# Fitting a helical minibinder to Rrp4

How can a small helical protein grip a surface where oily side chains, exposed backbone and charged groups lie side by side? Covering the oily parts sheds water favorably, but any polar group buried along with them needs a new partner. This is the problem posed by a site of strands and loops on Rrp4, an exosome complex component from TACK group archaea.

Target sequence: MPTFFERRQIVTPGDLIAEGDYLAGENTYTEDNRIYASRVGIVEYENKKINIVALRAFYIPKIGDIVIGTVVEVGFNGWTIDINAPYSALLRASEVLSRPFKPQKDELSQVLSMGDLVVAKITAYDRSHDPQLSVSEPGLGKITRGQIIRVTSTKIPRIIGRKGSMVSMITQETGCQIILGLNGVILVTGKNPEDEELALMAIRKIEEESHTSGLTDRITQMLKEEKTKGEEKTKNESKS

Starting binder, 67 residues: PYTKEQKEELILIDEYIEQLRKLAKREGVDTRRQEKYEKKGDYEGKLKALQLYLKARARVRRRKARQ

Modelled complex:
């Protein structure tokens, strides 16, 4: 019963790894008594169990996730978006325009150009390397204002907190709108730069101290202290 | 400086890049762009190189599927 990859060889989604009496392990799937890779990674054998060791640095796309991506290519009928995954995502022109599109590359580049940031939702991902995006829901689309902060994607759940308690607290204390891309890209939009900096400070501290106890209380206290400093500074400046 | 986790990840990233570079060259891919990012040597550059190698492989696979 053959294997087609040696230990530590790289595989990509859809690669046939083995046929016959093998067990599907991490990042693999079985189809018709054959074991395939579901992720980019290296093959690891534990007797007859086959695992793929994936990189932790990459975001793993999931249908329904909100991501914040960067335009890296303007194509014939859409855009290629880097979402911090091993493969880029596709945003089709039909997902952005409300009318049938007549393709010319220059026309699409006037809608979204190289380096633009986009808030999008993953709508399709089928073990291929090209997740599909949509911007049709309210609040999605091209980013035109606010500040971006990048964190390790695995820290996003901690920044959200249970039932959104952590991100809600930051929003209340700073007045900022916060959009959390599950790929580790965060958009912070506030009335003024001081409010945005306060929110960024909180997010950085959560990322730095994510595995410690008492984090919520420390962040809340820090925000209240920084707000008090800001109120004193504003009051002093208005007197002059 | 890199954390312990980042150092461990760099070893794995280097293995991925080496294997993908060899595959790309066997498939006739022009690897100059990928190698430019590899030469930077930092974590971000290596991740970018890896993404570009994977994109090139995907492009080759799509071309073969059309044939």
């Amino acid at each position: 019963m053959p294997t087609f990859f040696e230990r530590r060889q790289i595989v990509t989604p859809g690669d046939l790894i083995a046929e016959g009496d093998y067990l599907a392990g991490e990042n693999t799937y079985t189809e018709d008594n054959r074991i395939y890779a579901s992720r980019v990674g290296i093959v690891e054998y534990e007797n007859k169990k086959i695992n793929i060791v994936a990189l932790r640095a990459f975001y793993i796309p999931k249908i329904g996730d909100i991501v914040i991506g960067t335009v890296v290519e303007v194509g014939f009928n859409g855009w290629t978006i880097d979402i911090n995954a091993p493969y880029s995502a596709l945003l089709r022109a039909s997902e952005v325009l409300s009318r049938p599109f007549k393709p010319q590359k220059d026309e699409l580049s006037q809608v979204l150009s190289m380096g633009d940031l986009v808030v999008a939702k993953i709508t399709a991902y089928d073990r291929s390397h090209d997740p599909q995006l949509s911007v049709s829901e309210p609040g999605l689309g091209k980013i035109t204002r606010g500040q971006i902060i990048r964190v390790t994607s695995t820290k996003i759940p901690r920044i959200i907190g249970r039932k959104g308690s952590m991100v809600s607290m930051i929003t209340q204390e700073t007045g900022c709108q916060i959009i959390l891309g599950l790929n580790g890209v965060i958009l912070v939009t506030g009335k003024n730069p001081e409010d945005e900096e306060l929110a960024l400070m909180a997010i950085r501290k959560i990322e730095e101290e994510s595995h410690t106890s008492g984090l919520t209380d420390r962040i809340t206290q820090m925000l209240k202290e920084e707000k008090t400093k800001g109120e004193e500074k504003t009051k002093n400046e208005s007197k002059s | 400086p890199y954390t312990k986790e980042q150092k461990e990840e760099l070893i794995l990233i280097d293995e991925y890049i080496e294997q993908l570079r060899k595959l790309a060259k066997r498939e006739g891919v022009d690897t100059r762009r990928q190698e430019k990012y590899e030469k930077k040597g930092d974590y971000e550059g290596k991740l970018k190189a890896l993404q570009l190698y994977l994109k090139a492989r995907a492009r080759v696979r799509r071309r073969k599927a059309r044939q």

All structures and outcomes here are computed by a model, and none has been measured. Each candidate carries one or more swaps and is compared with the parent, the best design up to that point.

## 1. Q51K

What happens when the binder's Q51, in helix 3, becomes lysine?

Result: The swap is predicted to be severely deleterious. Q51 lies against the target's F58 and hydrogen-bonds to its D82 and the backbone of its A85. Lysine could pair with an aspartate, but it cannot both donate and accept hydrogen bonds as an amide does. That may matter in this parent, though the candidate has no reliable modelled placement to check.

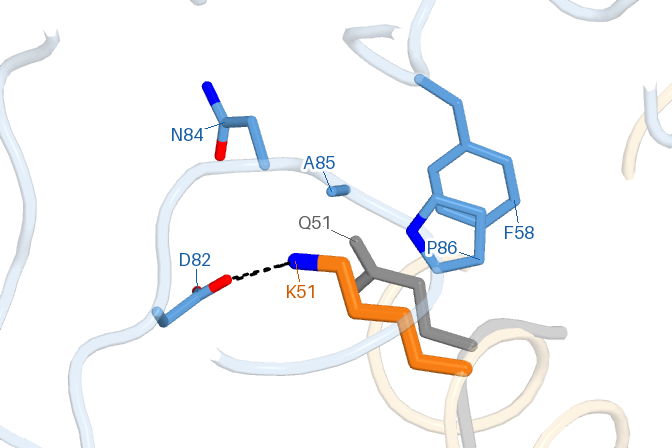
Q51K near the target's F58, D82 and A85, with the old side chain gray, the new one orange and target residues blue. The close-ups each come from a single predicted structure, whose polar contacts are dashed; the text follows the consensus of the predictions, so the two can differ.

## 2. L12N

How does asparagine fare in place of the binder's L12, in helix 1?

Result: The candidate ranks far lower. The leucine rests on the target's I42 and L55, whereas the asparagine version cannot be docked with confidence. A polar amide probably gives up water here without finding a partner among these hydrocarbon side chains.

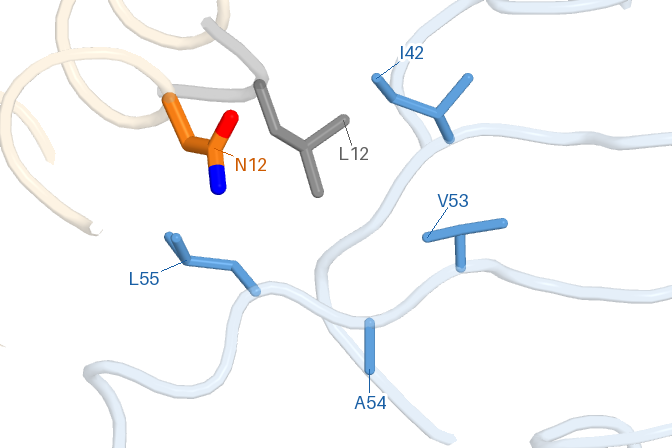
L12N beside the target's I42, V53, A54 and L55.

## 3. L54V

What does shortening the binder's L54 to valine do in helix 3?

Result: L54V is predicted to impair binding greatly. Leucine reaches the target's V40, P86 and Y87, and with valine no dependable arrangement emerges. Valine is also hydrophobic, so its shorter reach and its branch next to the backbone, which suits helices less well, are the likelier causes.

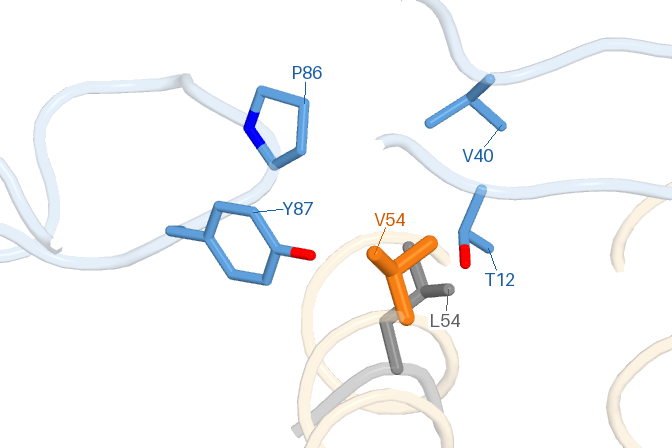
L54V among the target's T12, V40, P86 and Y87.

## 4. Y16L

What follows from trading the binder's Y16, in helix 1, for leucine?

Result: The swap is predicted to be beneficial. Tyrosine covers the target's I10, V40, G41, I42 and L55 and hydrogen-bonds to its V53 backbone. Leucine keeps only I10, G41 and L55, and contacts made by the binder's E8, L54 and R61 also drop away. The contacts do not explain the gain, although a smaller side chain may seat more easily. Y16L is carried forward.

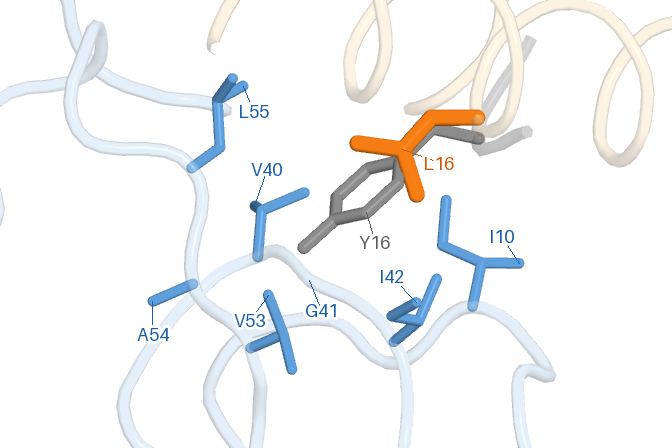
Y16L with the target's I10, V40, G41, I42, V53 and L55.

## 5. E5A

How does the design respond to alanine at the binder's E5, early in helix 1?

Result: E5A is predicted to be neutral. Glutamate and alanine each only graze the target's R56, so the charge seems to contribute little here. The parent stays.

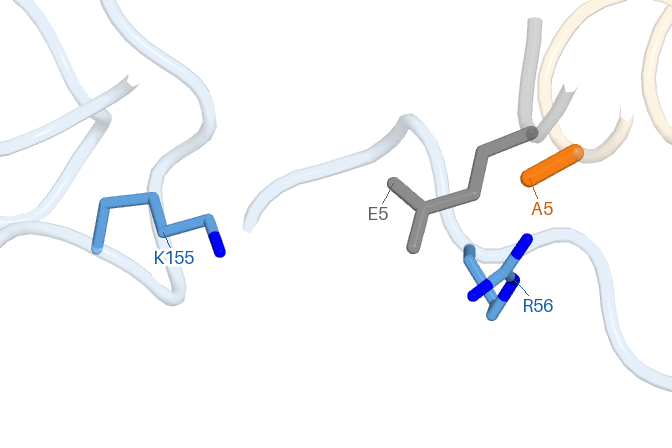
E5A near the target's R56 and K155.

## 6. Y43F

What is the effect of removing the hydroxyl from the binder's Y43, in helix 3?

Result: The swap is predicted to be tolerated, without a gain. Phenylalanine settles against the target's A57, which tyrosine only brushes in this parent, and the binder's L54 regains the target's V40. The hydroxyl appears dispensable, but the swap is not kept.

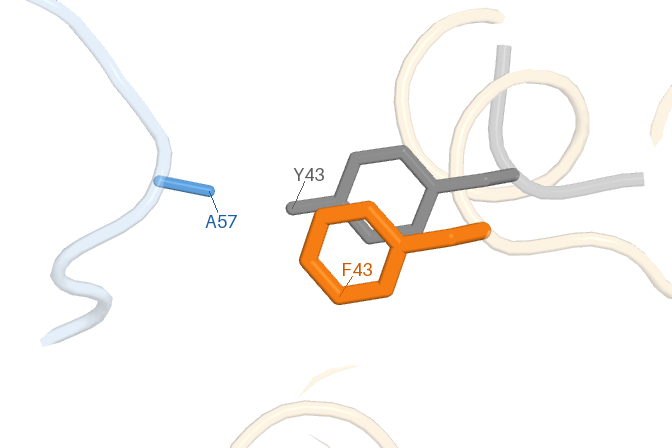
Y43F next to the target's A57.

## 7. A58L

What comes of enlarging the binder's A58, in helix 3, to leucine?

Result: The candidate ranks about level with the parent, which is retained. Leucine leans on the target's Y87, a ring that alanine scarcely reaches. There is apparently room here, but filling it brings no predicted reward.

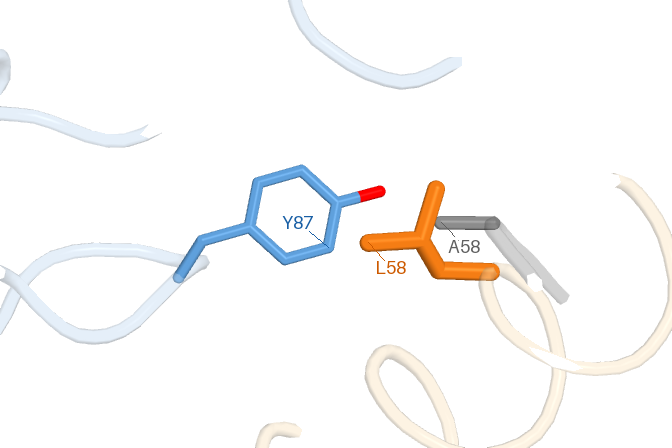
A58L beside the target's Y87.

## 8. Q51K and R57Q

How do Q51K and R57Q act together in the binder's helix 3?

Result: The pair is predicted to be damaging. The binder adopts a different pose, in which K51 leaves the target's F58, D82 and A85 region for its T12, P13 and D15. In the parent, the binder's R57 holds T12 and D15, but Q57 only skims the target's Y87, S128 and H129. The lysine may be taking over the arginine's acidic partner, though neither swap can be blamed alone.

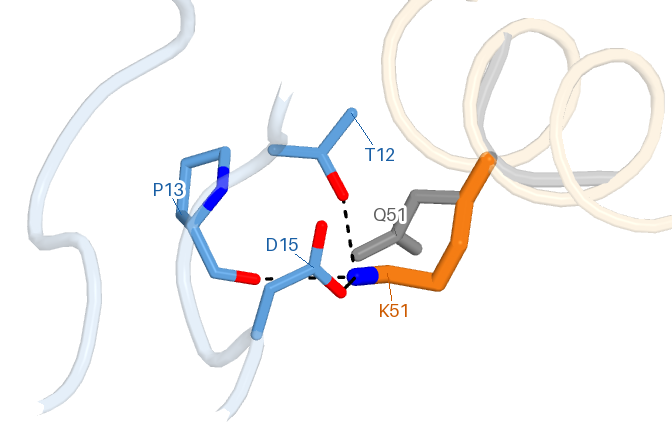
Q51K near the target's T12, P13 and D15, with the old binder laid onto the new pose.

## 9. L12I and L47K

What if the binder takes L12I in helix 1 and L47K in helix 3?

Result: This candidate ranks much lower, and its placement is uncertain. In the parent, L12 meets the target's I42 and L55, while L47 covers its A57 and F58. Isoleucine reshapes one hydrophobic contact and lysine brings charge to the other. Either or both could be responsible.

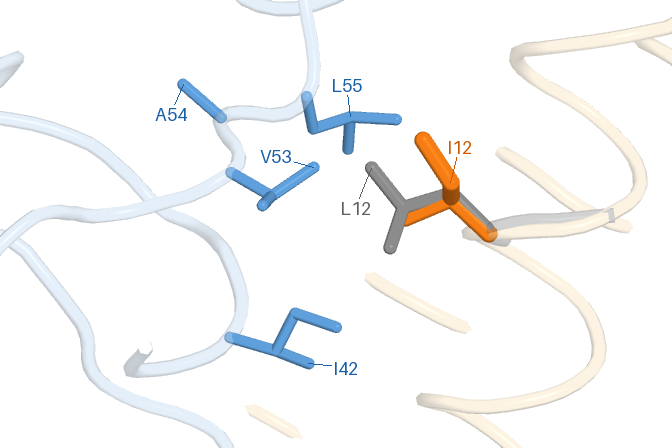
L12I near the target's I42, V53, A54 and L55, with the variant laid onto the parent's pose.

## 10. Q19L

How does leucine compare with the binder's Q19, in helix 1?

Result: A large loss of binding is predicted. Glutamine lies along the target's Q9 and I10 and hydrogen-bonds to the backbone of its R8 and I10. Leucine cannot make such bonds, and the model finds no convincing fit for the candidate. This exposed strand backbone probably needs a polar partner.

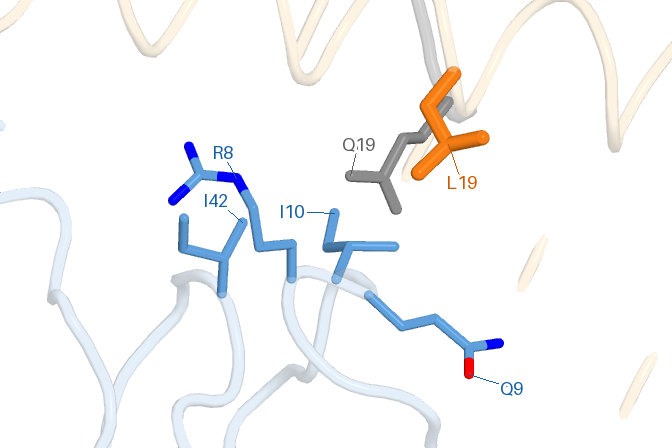
Q19L by the target's R8, Q9 and I10, with the variant laid onto the parent's pose.

## 11. E15R and R57A

Where do the binder swaps E15R, in helix 1, and R57A, in helix 3, leave the design?

Result: Together they are predicted to be strongly deleterious. E15 forms a salt bridge with the target's R8, whereas R15 reaches the target's I42 but puts two positive charges close together. A57 gives up the arginine's bonds to the target's T12 and D15. The binder's E9 and Q19 also lose backbone hydrogen bonds, despite new contacts from its E5 and L12. Repulsion is a plausible cause, but it is not isolated.

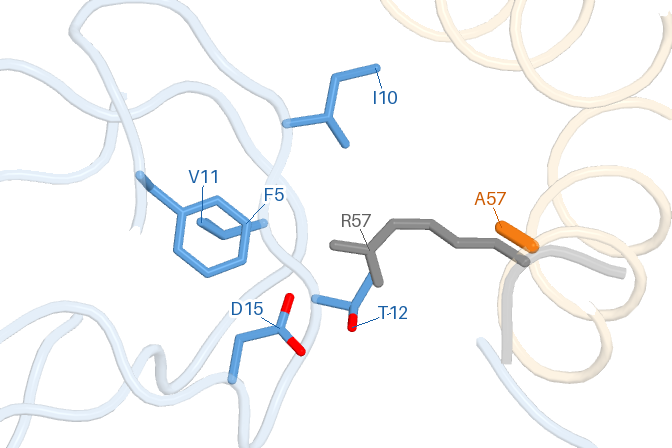
R57A near the target's I10, T12 and D15.

## 12. R33E and K55W

What happens with R33E in the binder's helix 2 and K55W in its helix 3?

Result: The pair is predicted to improve binding. Position 33 has no lasting contact with the target in either form. K55 only grazes the target's Y87, but W55 spreads across its V72, D82, Y87 and S88 and hydrogen-bonds to its A85 backbone. The binder's L54 also regains the target's V40, and its R62 pairs with the target's D130.

A broad ring bearing an NH donor suits such a mixed surface, although the swaps are not tested separately and the credit cannot be divided. Both are carried forward.

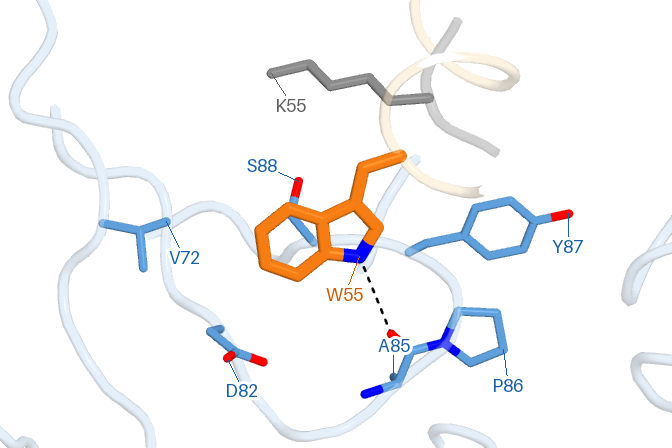
K55W among the target's V72, D82, A85, Y87 and S88.

## 13. Q51K

What does the binder swap Q51K do in the current parent?

Result: Here it is predicted to be neutral, and it is not kept. K51 stays against the target's F58 and forms a salt bridge with its D82, while the glutamine's hydrogen bonds and the binder's K48 bridge to D82 disappear. One lysine effectively replaces another. The binder's W55, which also bonds to the target's A85, may now steady this region, which would explain why earlier candidates with this swap fare worse.

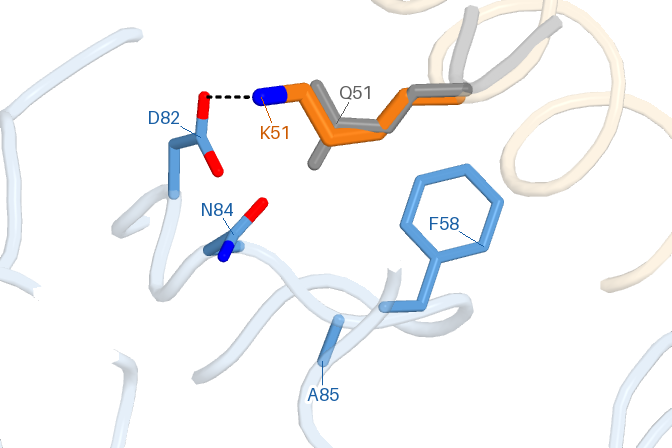
Q51K beside the target's F58, D82 and A85.

## 14. L23W

How does tryptophan fare at the binder's L23, in helix 1?

Result: The candidate ranks higher and becomes the parent. Neither side chain makes steady contact with the target, and the binder's R57 loses its bonds to the target's T12 and D15. The interface contacts do not account for the gain. An effect on the binder's own packing is possible but unproven.

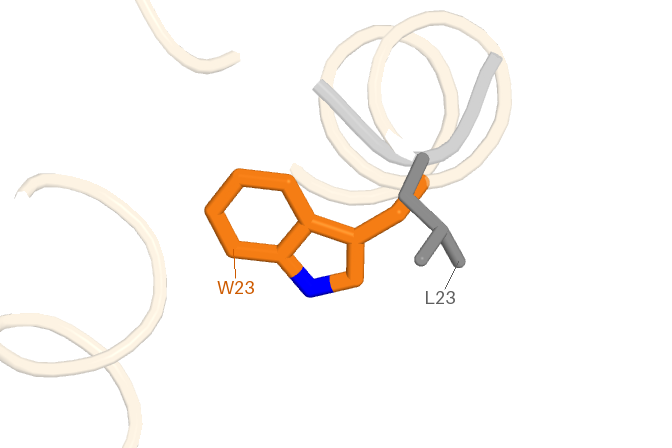
L23W, with no target residue close enough to be drawn.

## 15. Q19R and R57A

What follows when the binder combines Q19R in helix 1 with R57A in helix 3?

Result: The combination is predicted to impair binding. R19 still touches the target's I10 and bonds to its R8 backbone, but it loses the I10 backbone bond and brings positive charge near R8. A57 removes only glancing contacts. Elsewhere, the binder's L16 and W55 gain contacts while its L54 leaves the target's P86. Position 19 is the more likely culprit, though the swaps are not separated.

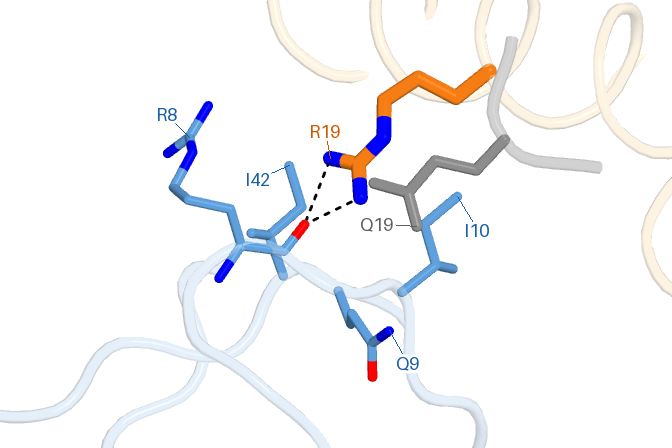
Q19R near the target's R8, Q9 and I10.

## 16. L54T

What does threonine do in place of the binder's L54, in helix 3?

Result: L54T ranks lower. Threonine keeps the target's V40 and P86, adds its T12 and bonds to the P86 backbone, but no longer reaches its F58. The binder's R57 regains its salt bridge, while its L12 and L16 lose some hydrophobic contact. Like valine, threonine is short and branches early, which suggests that leucine's shape is worth more here than a new hydrogen bond.

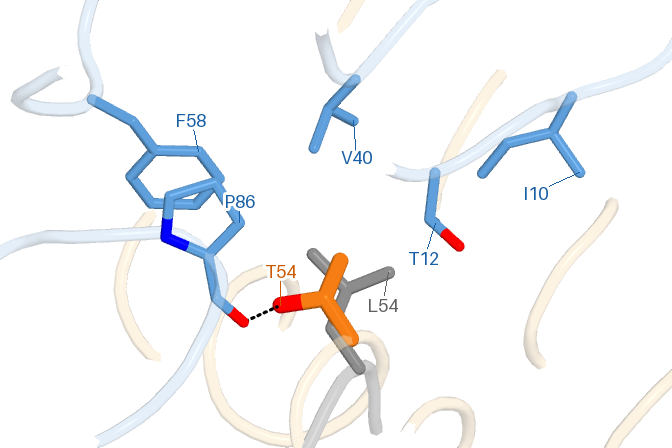
L54T among the target's T12, V40, F58 and P86.

## 17. L16M and K48L

How does the binder respond to L16M in helix 1 with K48L in helix 3?

Result: The pair is predicted to be tolerated, with no advantage, so the parent stays. Methionine covers the target's I10, G41 and L55 just as leucine does, while L48 abandons the salt bridge to the target's D82. The binder's L54 and R57 gain contacts as its L12 and Q19 lose some. Both swaps seem mild, unless their effects cancel.

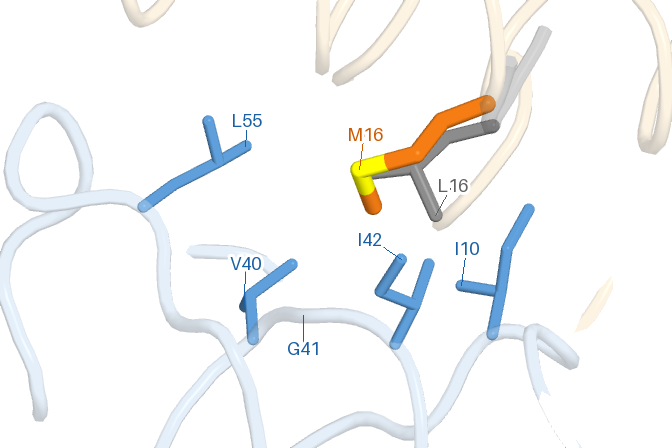
L16M beside the target's I10, G41 and L55.

## 18. L12W

What is the effect of tryptophan at the binder's L12, in helix 1?

Result: The swap is predicted to be deleterious and is not kept. Tryptophan meets the target's I42, V53, A54 and L55, just as leucine does in this parent, and the binder's L16 and L54 even gain contacts. That leaves the loss unexplained, although the large rigid ring may fit less comfortably.

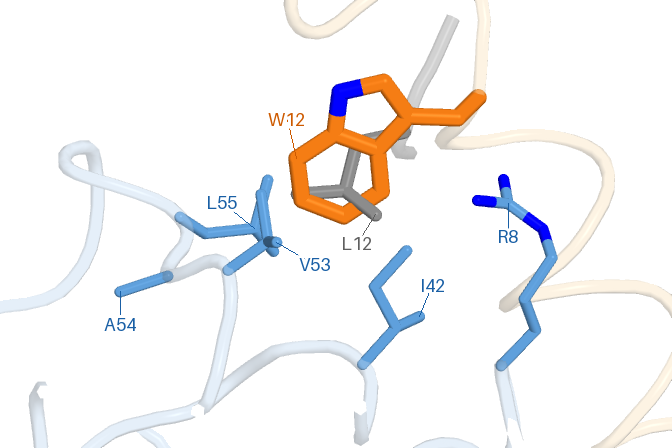
L12W against the target's I42, V53, A54 and L55.

## What this target wants from a binder

The best design is the one from candidate 14, carrying Y16L, L23W, R33E and K55W. It ranks far above the start, and its interface is predicted with confidence.

Final binder: PYTKEQKEELILIDELIEQLRKWAKREGVDTREQEKYEKKGDYEGKLKALQLYLWARARVRRRKARQ

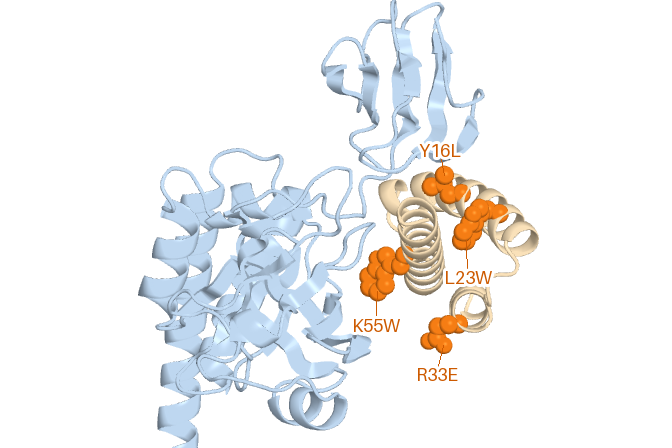
The whole final complex, with the target pale blue, the binder pale orange and side chains that differ from the start as orange spheres.

On the binder's helix 1, the predictions favor medium-sized hydrophobic side chains over the target's I10, G41, I42 and L55. Leucine does best at binder position 12, and leucine or perhaps methionine suits 16. Polar groups flank this patch: the binder's Q19 bonds to the target's strand backbone, and its E15 faces the target's R8.

On helix 3, they favor the binder's L54 against the target's V40, F58 and P86, with binder leucines 47 and 50 also covering F58. The binder's Q51 supplies hydrogen bonds near the target's D82. Tryptophan at binder position 55, introduced together with E33, offers both a broad face and a backbone hydrogen bond. The binder's W23 is favored for reasons the interface does not reveal.

The predictions argue against asparagine or tryptophan at binder position 12, short branched residues at 54, and leucine at 19. Positive charge near the target's R8 is suspect, on evidence from paired swaps, and lysine at binder position 51 is tolerated in only one of the settings tried. Added contacts alone are a poor guide, so each swap is best judged in the design that will carry it.